# Designing an antibody Fv against a Ralstonia aspartic protease

Target, a Ralstonia aspartic protease (possibly a single domain of it): MKITKITGKKSFLFAVATAGMLIAGYASAQQSVELTGKNLTANCVRFYVNGNQDVKPGDTRLLGTVKSKQTFMGSIFKSRTCGGAAIQNFWYTTNTAAKQTWNPPYAAKN

Starting Fv (chains numbered sequentially; H: marks heavy-chain residues, L: light-chain residues, and target residues have no prefix): VH: EVQLVESGGGLVQPGGSLRLSCAASGFTGIPLGMHWVRQAPGKGLEWVASIVLVSGYTSYADSVKGRFTISADTSKNTAYLQMNSLRAEDTAVYYCAREVQESWYSPDYRYYWGQGTLVTVSS VL: DIQMTQSPSSLSASVGDRVTITCRASQSIGSYLAWYQQKPGKAPKLLIYSASKLESGVPSRFSGSRSGTDFTLTISSLQPEDFATYYCQQDIKNPWTFGQGTKVEIK

Co-folded model of the target and the binder:
Amino acid sequence: MKITKITGKKSFLFAVATAGMLIAGYASAQQSVELTGKNLTANCVRFYVNGNQDVKPGDTRLLGTVKSKQTFMGSIFKSRTCGGAAIQNFWYTTNTAAKQTWNPPYAAKN
Amino acid sequence: EVQLVESGGGLVQPGGSLRLSCAASGFTGIPLGMHWVRQAPGKGLEWVASIVLVSGYTSYADSVKGRFTISADTSKNTAYLQMNSLRAEDTAVYYCAREVQESWYSPDYRYYWGQGTLVTVSS
Amino acid sequence: DIQMTQSPSSLSASVGDRVTITCRASQSIGSYLAWYQQKPGKAPKLLIYSASKLESGVPSRFSGSRSGTDFTLTISSLQPEDFATYYCQQDIKNPWTFGQGTKVEIK
């Protein structure tokens, strides 16, 4: 089945009628996007993106290039050094925008 | 339209105190932080302090730690800089800057500056 | 801390000249760099944000570019109102750090 041949008017019907099949076919079209994290908490945040990246309160980190439509985890630590056990986990799913920001503790809006 | 207005500057003797205010208005974006930056006469720009608005986390330049306190009242869209134990080298124009993300989808962090307030520390 | 090394410290130029100012970050800052213009007795005015994006109301003769950790502000044809001091600033982490400034003077 060729998705690219269908005009925009049928795209929604494909999404509904082929919830697994159309999404599966389109899911192969991921693209590289740039992800930035900004720690707006009062605690150390670890972004599990391209390895572990520990970010102090108030700082921004260029987390690097990742694929669109991927889900990443982050953790908040009680300490300012990311020592000890995480006290909270949170998640971000990348969209197709070429550059994106992830600003805990704000919930991601994709 | 967007506006930042600093106030509270003036002439003070060494060892004295001043409280600066920075009132924000007209902003529709997501408020991230407030910052104070100073410029001594004839010199460059020096970061002084920041506050992360959602968490209240504060940070300070080494030159002012223990003497200055940044705070914010989000209900009034106003940030403050309490300056104690003032020294001659604190003489400067003090600018506030507001850090904003214009929308949840914006890839950029934007900064807006006030016009500054003069603090003169002189014996 | 991230050091911002700006050059030149000053330059003399004539109206109509092409002016180039450079700023180098001591470590990677991505595109999180801003350029400001400041005239005596006035607040810094934002010209360029995110390394290359022109602020609203800023004339198109101003442009910014990035190559790795090297950043350039260009004024394509200098106008009388462009004689000022220019600063770069990284905004990726605290403490914010600024270049020492470039004074652009009339030749």
């Amino acid at each position: 089945m060729k998705i690219t041949k269908i005009t925009g008017k049928k795209s929604f019907l494909f999404a509904v009628a082929t919830a697994g099949m159309l999404i599966a076919g389109y899911a192969s079209a991921q693209q590289s996007v740039e992800l930035t994290g900004k720690n707006l908490t009062a605690n150390c945040v670890r972004f599990y993106v391209n390895g572990n990246q520990d970010v102090k309160p108030g700082d921004t980190r260029l987390l690097g290039t990742v694929k669109s439509k991927q889900t990443f985890m982050g953790s908040i630590f009680k300490s300012r050094t990311c020592g000890g056990a995480a006290i909270q986990n949170f998640w971000y799913t990348t969209n197709t925008a070429a550059k994106q920001t992830w600003n805990p503790p704000y919930a991601a809006k994709n | 339209e967007v506006q930042l207005v600093e106030s509270g500057g003036g002439l003070v003797q060494p060892g004295g105190s001043l409280r600066l205010s920075c009132a924000a208005s007209g902003f529709t974006g997501i408020p991230l932080g407030m910052h104070w930056v100073r410029q001594a006469p004839g010199k460059g720009l020096e970061w002084v302090a920041s506050i992360v608005l959602v968490s209240g986390y504060t940070s300070y330049a080494d030159s002012v730690k223990g003497r200055f306190t940044i705070s914010a009242d989000t209900s009034k869209n106003t940030a403050y800089l309490q300056m104690n134990s003032l020294r001659a080298e604190d003489t400067a124009v003090y600018y506030c800057a507001r850090e904003v993300q214009e929308s949840w989808y914006s890839p950029d962090y934007r900064y807006y500056w006030g016009q500054g307030t003069l603090v003169t520390v002189s014996s | 801390d991230i050091q911002m090394t700006q050059s030149p410290s000053s330059l003399s130029a004539s109206v109509g000249d092409r002016v180039t100012i450079t700023c180098r970050a001591s470590q990677s800052i991505g595109s999180y760099l801003a350029w400001y213009q400041q005239k005596p007795g006035k607040a810094p005015k934002l010209l360029i944000y995110s390394a290359s994006k022109l602020e609203s109301g800023v004339p198109s003769r101003f442009s910014g570019s990035r190559s790795g950790t090297d950043f350039t502000l260009t004024i394509s044809s200098l106008q009388p109102e462009d004689f000022a001091t220019y600063y770069c600033q990284q905004d990726i982490k605290n403490p914010w750090t600024f270049g020492q400034g470039t004074k652009v003077e009339i030749k």

All structures and binding effects described here were computed, and none has been tested by experiment.

## 1. H:E99Q

The H:E99Q swap in CDR-H3 was predicted to impair binding. H:Glu99 had formed a salt bridge with the target's Lys38, whereas glutamine, similar in size but uncharged, only grazed it. H:Gln101 also lost its hydrogen bond to Thr101, H:Tyr109 its bond to Asn103, and H:Ser55 its contact with Ala42. H:Tyr105 gained contact with Tyr92 and a backbone hydrogen bond to Thr101, evidently too little to compensate. The starting design remained the baseline, the best design so far.

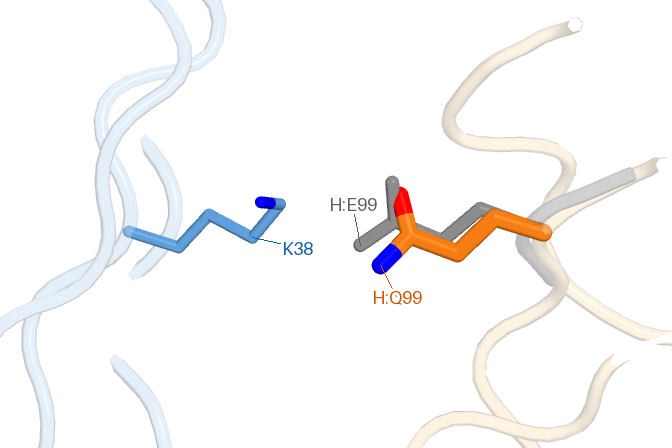
H:E99Q beside Lys38, with the old side chain in gray, the new one in orange and target residues in blue. Here and below, any dashes link polar atoms that lie close in one sampled model; the text follows the consensus of the predictions, so the two can differ.

## 2. L:I92T

With L:I92T in CDR-L3, the variant was a better predicted binder and became the baseline. Both residues lay against Thr60 and made a backbone-to-backbone hydrogen bond with it, so the contacts did not explain the gain. Threonine keeps isoleucine's branched shape but is smaller and more polar, which may have suited this polar neighbor.

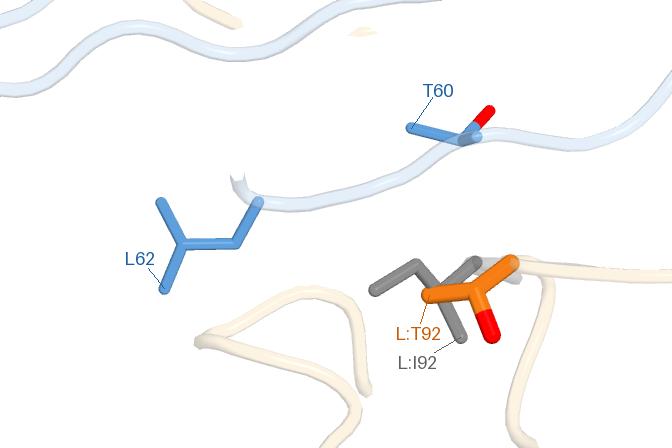
L:I92T with target residues Thr60 and Leu62.

## 3. H:E99T

Placing threonine in CDR-H3 with H:E99T was predicted to be severely damaging, and the baseline stood. No reliable model of the complex emerged. Threonine has neither the charge nor the reach of glutamate. Together with the glutamine result, this suggested that pairing with Lys38 helped anchor the interface.

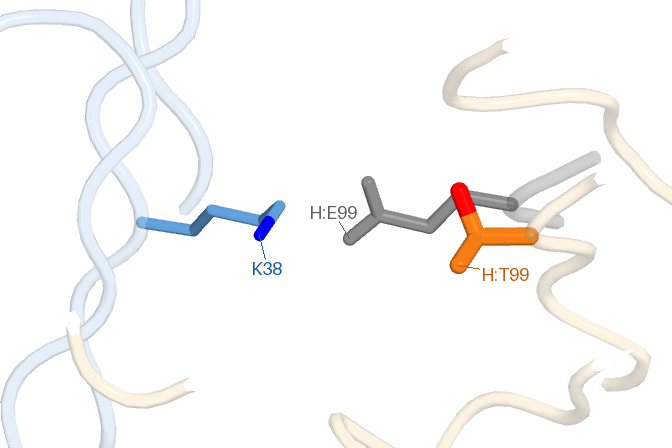
H:E99T near Lys38, with the variant laid onto the earlier design's pose.

## 4. H:Y109D and L:T92I

Combining H:Y109D in CDR-H3 with L:T92I in CDR-L3 gave a far poorer predicted binder, and neither swap was kept. The complex could not be modeled with confidence. In the baseline, H:Tyr109 had rested against Lys38, Thr60 and Thr101 and hydrogen-bonded to Asn103, a span that the short aspartate could hardly cover. Because L:T92I merely restored the starting residue, which had supported a modeled complex, the loss of the tyrosine was the likely main cause.

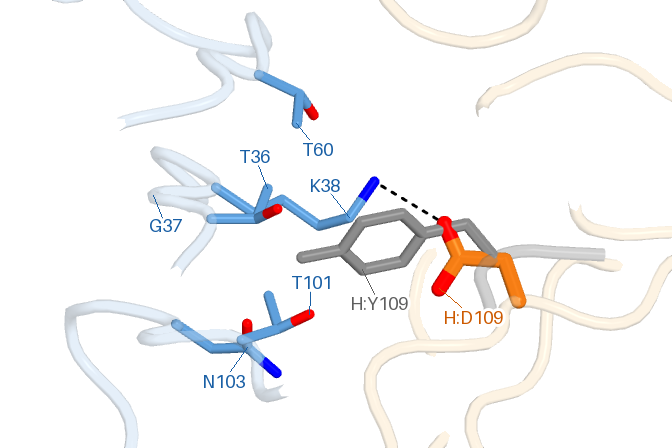
H:Y109D with Thr36, Gly37, Lys38, Thr60, Thr101 and Asn103.

## 5. L:S31Y

The CDR-L1 swap L:S31Y was predicted to improve binding and was carried forward. The serine had only brushed Lys99, while the tyrosine settled against both Lys99 and Leu62. An aromatic ring can cover a leucine and the hydrocarbon stem of a lysine, so the gain probably came from burying surface that serine was too small to reach.

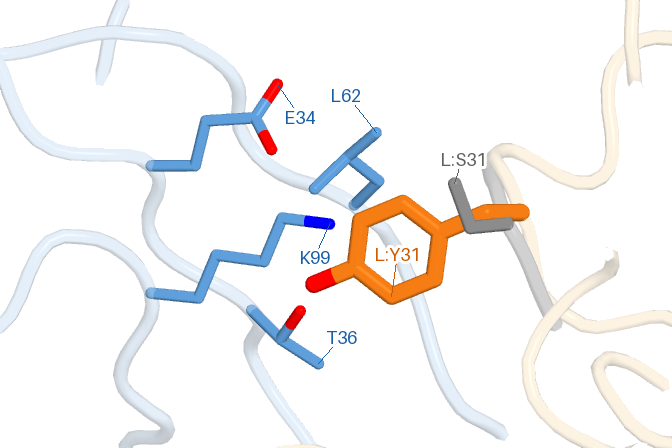
L:S31Y with Glu34, Thr36, Leu62 and Lys99.

## 6. H:Y57H

H:Y57H in CDR-H2 was predicted to be tolerated, without an advantage that would change the baseline. Histidine kept the tyrosine's contacts with Ala42 and Pro57 but lost the one with Arg80. A smaller ring apparently sufficed, and the Arg80 contact seemed to contribute little.

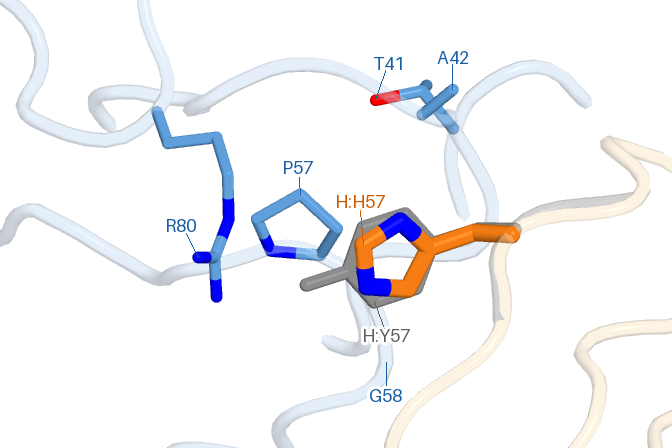
H:Y57H with Thr41, Ala42, Pro57, Gly58 and Arg80.

## 7. H:V52Y

A much poorer predicted binder resulted from H:V52Y in CDR-H2, so valine was retained. H:Val52 had sat against Leu40. Tyrosine kept that contact and reached Gly58, but H:Val54 lost touch with Leu40, and L:Tyr31 with Leu62. The bulky ring may have shifted the Fv on the target, costing more than its new contact provided.

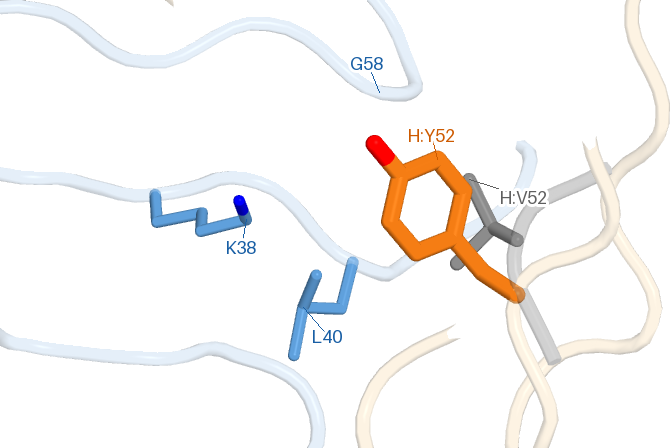
H:V52Y with Lys38, Leu40 and Gly58.

## 8. L:Y32K

The L:Y32K swap in CDR-L1 was predicted to impair binding strongly and was discarded. L:Tyr32 had lain against Thr36 and Thr60 and hydrogen-bonded to Thr36, while lysine touched only Thr60. L:Tyr31 also lost its contact with Lys99, although L:Thr92 gained a hydrogen bond to the Thr60 backbone. A flexible, charged chain was probably a poor substitute for a rigid ring with a hydroxyl at its tip.

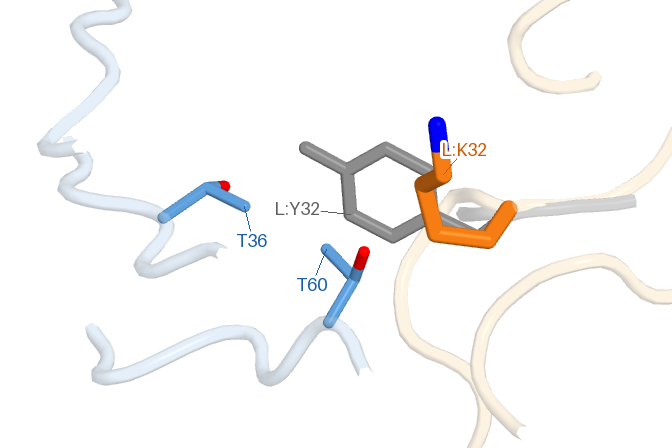
L:Y32K with Thr36 and Thr60.

## 9. H:Y105L and L:D91G

Together, H:Y105L in CDR-H3 and L:D91G in CDR-L3 were predicted to be advantageous, and both entered the baseline. H:Tyr105 had made only glancing contact with Asn95, Lys99, Gln100, Thr101 and Lys109, as had L:Asp91 with Thr60. Neither replacement touched the target consistently, so the contacts offered no explanation. Removing poorly engaged side chains may have helped the loops settle, but neither swap could be credited alone.

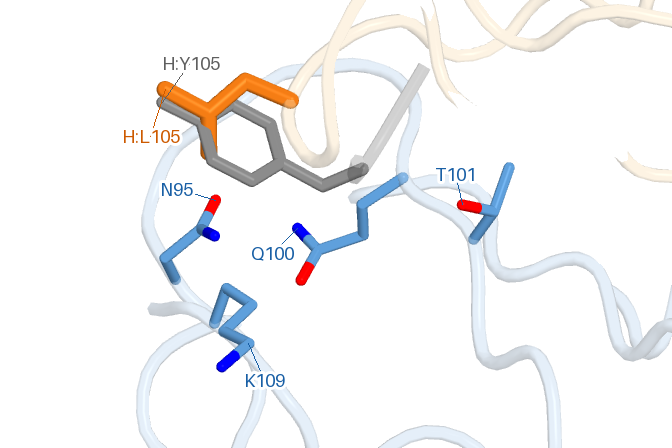
H:Y105L with Asn95, Gln100, Thr101 and Lys109.

## 10. H:S55G and H:S106G

Pairing H:S55G in CDR-H2 with H:S106G in CDR-H3 was predicted to be highly damaging, and the baseline kept both serines. The variant had no dependable bound arrangement. H:Ser55 had hydrogen-bonded to the Leu40 backbone and touched Thr41 and Ala42, whereas H:Ser106 had merely skimmed Thr101. Losing the H:Ser55 hydroxyl was a plausible cause, but glycine could also have loosened either loop, and the effects were not separated.

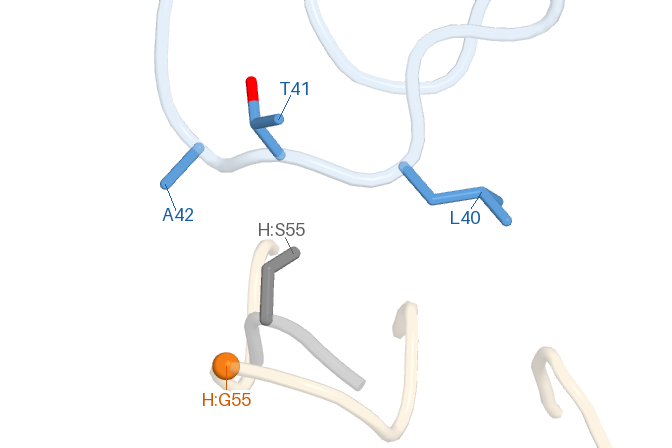
H:S55G near Leu40, Thr41 and Ala42, with the variant laid onto the earlier design's pose.

## 11. H:L32Y

H:L32Y in CDR-H1 produced a far poorer predicted binder and was not adopted. Like leucine, tyrosine contacted Lys38 and Leu40, and it added a hydrogen bond to Asn103. However, H:Val54 parted from Pro105 and H:Ser55 from Ala42, and H:Gln101 lost its hydrogen bond to Thr101. The larger side chain seemed to fit only by disturbing neighboring loops.

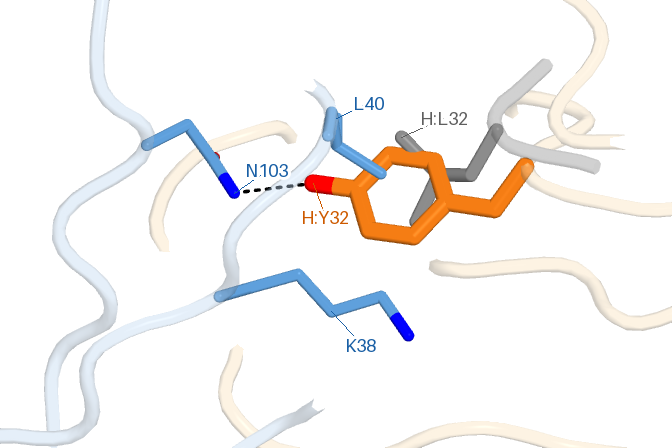
H:L32Y with Lys38, Leu40 and Asn103.

## 12. H:L32Q

Glutamine at the same position, H:L32Q, was predicted to impair binding, leaving the baseline unchanged. It still touched Lys38 and Leu40, though H:Tyr109 lost a contact it had been making with Thr36. A polar amide was probably a poorer partner for Leu40 and the stem of Lys38. The two swaps here pointed to a preference for a medium-sized, nonpolar side chain.

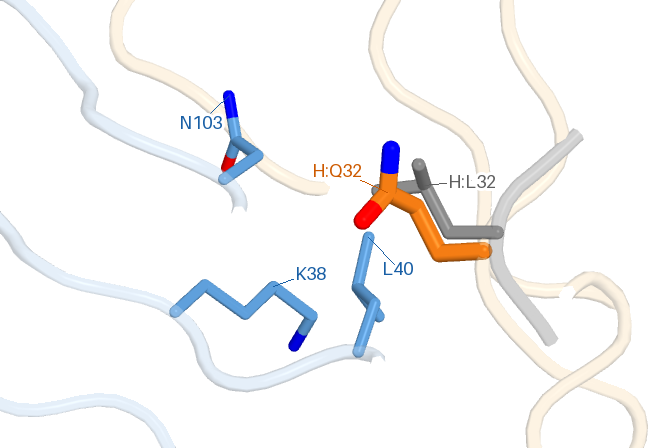
H:L32Q with Lys38, Leu40 and Asn103.

## 13. H:W104R

Predicted binding was essentially unchanged by H:W104R in CDR-H3, and the baseline kept tryptophan. H:Trp104 had contacted Tyr106 and Lys109, while arginine contacted only Lys109. That such different chemistry was tolerated, even beside a positive charge, suggested that this position contributed little.

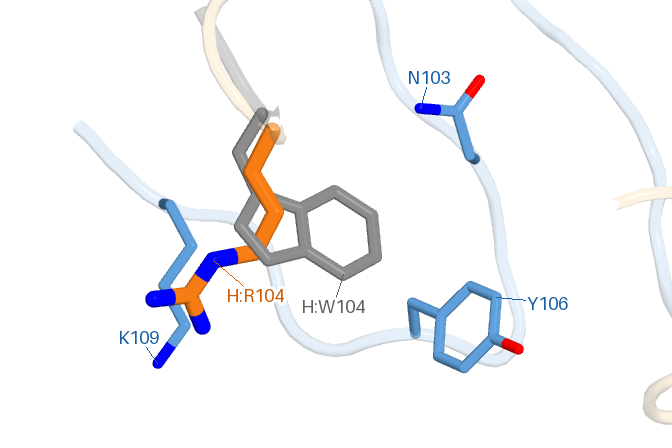
H:W104R with Asn103, Tyr106 and Lys109.

## 14. H:S106L

The CDR-H3 swap H:S106L was predicted to be neutral and was not carried forward. Serine and leucine alike made only marginal contact with Thr101. The added nonpolar bulk apparently found little target surface to cover.

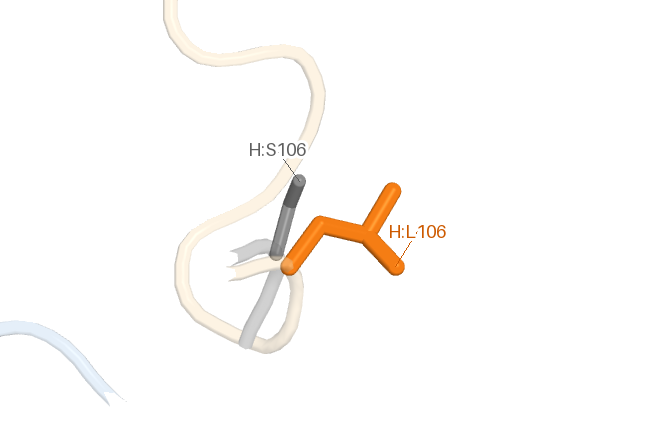
H:S106L, with no target residue close enough to be drawn.

## 15. L:Y32N

With L:Y32N in CDR-L1, the variant was a poorer predicted binder, and tyrosine stayed. Asparagine made no lasting contact with the target, giving up the hydrogen bond to Thr36 and the packing against Thr36 and Thr60. A contact gained between H:Ile30 and Tyr106 did not offset this. Like lysine, asparagine failed to engage Thr36, suggesting that tyrosine's shape and hydroxyl placement mattered.

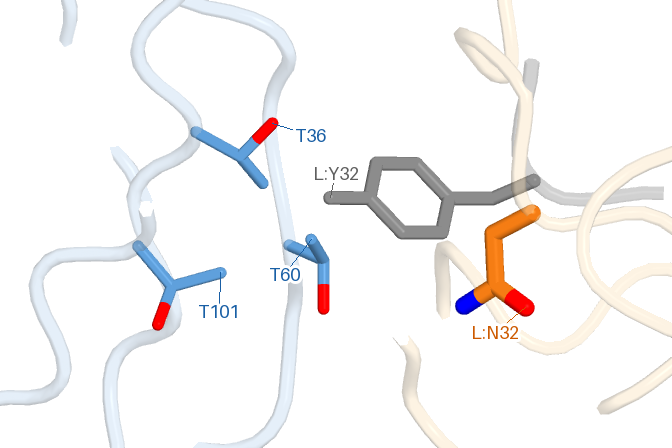
L:Y32N with Thr36, Thr60 and Thr101.

## The final design and what the target favors

The best design came from variant 9 and carried L:I92T, L:S31Y, H:Y105L and L:D91G. It was a far better predicted binder than the starting Fv, with a confidently modeled interface.

Final Fv: VH: EVQLVESGGGLVQPGGSLRLSCAASGFTGIPLGMHWVRQAPGKGLEWVASIVLVSGYTSYADSVKGRFTISADTSKNTAYLQMNSLRAEDTAVYYCAREVQESWLSPDYRYYWGQGTLVTVSS VL: DIQMTQSPSSLSASVGDRVTITCRASQSIGYYLAWYQQKPGKAPKLLIYSASKLESGVPSRFSGSRSGTDFTLTISSLQPEDFATYYCQQGTKNPWTFGQGTKVEIK

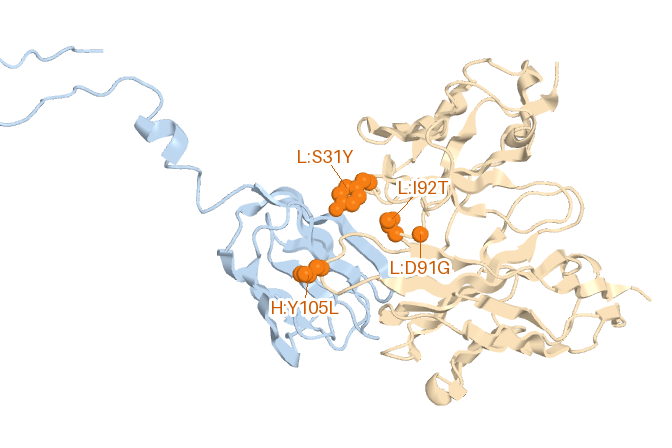
The final complex, with the target in pale blue, the binder in pale orange and side chains that differ from the start as orange spheres.

The predictions favored a negatively charged glutamate at H:99 to pair with Lys38, and compact nonpolar residues around Leu40, namely H:Leu32 and H:Val52. They also favored tyrosines along the target's strands: L:Tyr31 over Leu62 and Lys99, L:Tyr32 at Thr36 and Thr60, and H:Tyr109 across Thr36, Lys38, Thr60 and Thr101, with a hydrogen bond to Asn103. Threonine was preferred to isoleucine at L:92, beside Thr60. The hydrogen bond from H:Ser55 to the Leu40 backbone appeared worth preserving, though it was never tested alone.

H:57, H:104 and H:106 each tolerated a swap, and smaller residues at H:105 and L:91 were favored as a pair. The changes to avoid, according to the predictions, were removing the charge opposite Lys38, crowding Leu40 with aromatic rings, making H:32 polar, replacing L:Tyr32 or H:Tyr109 with nonaromatic polar or charged residues, and placing glycine at H:55 and H:106 together.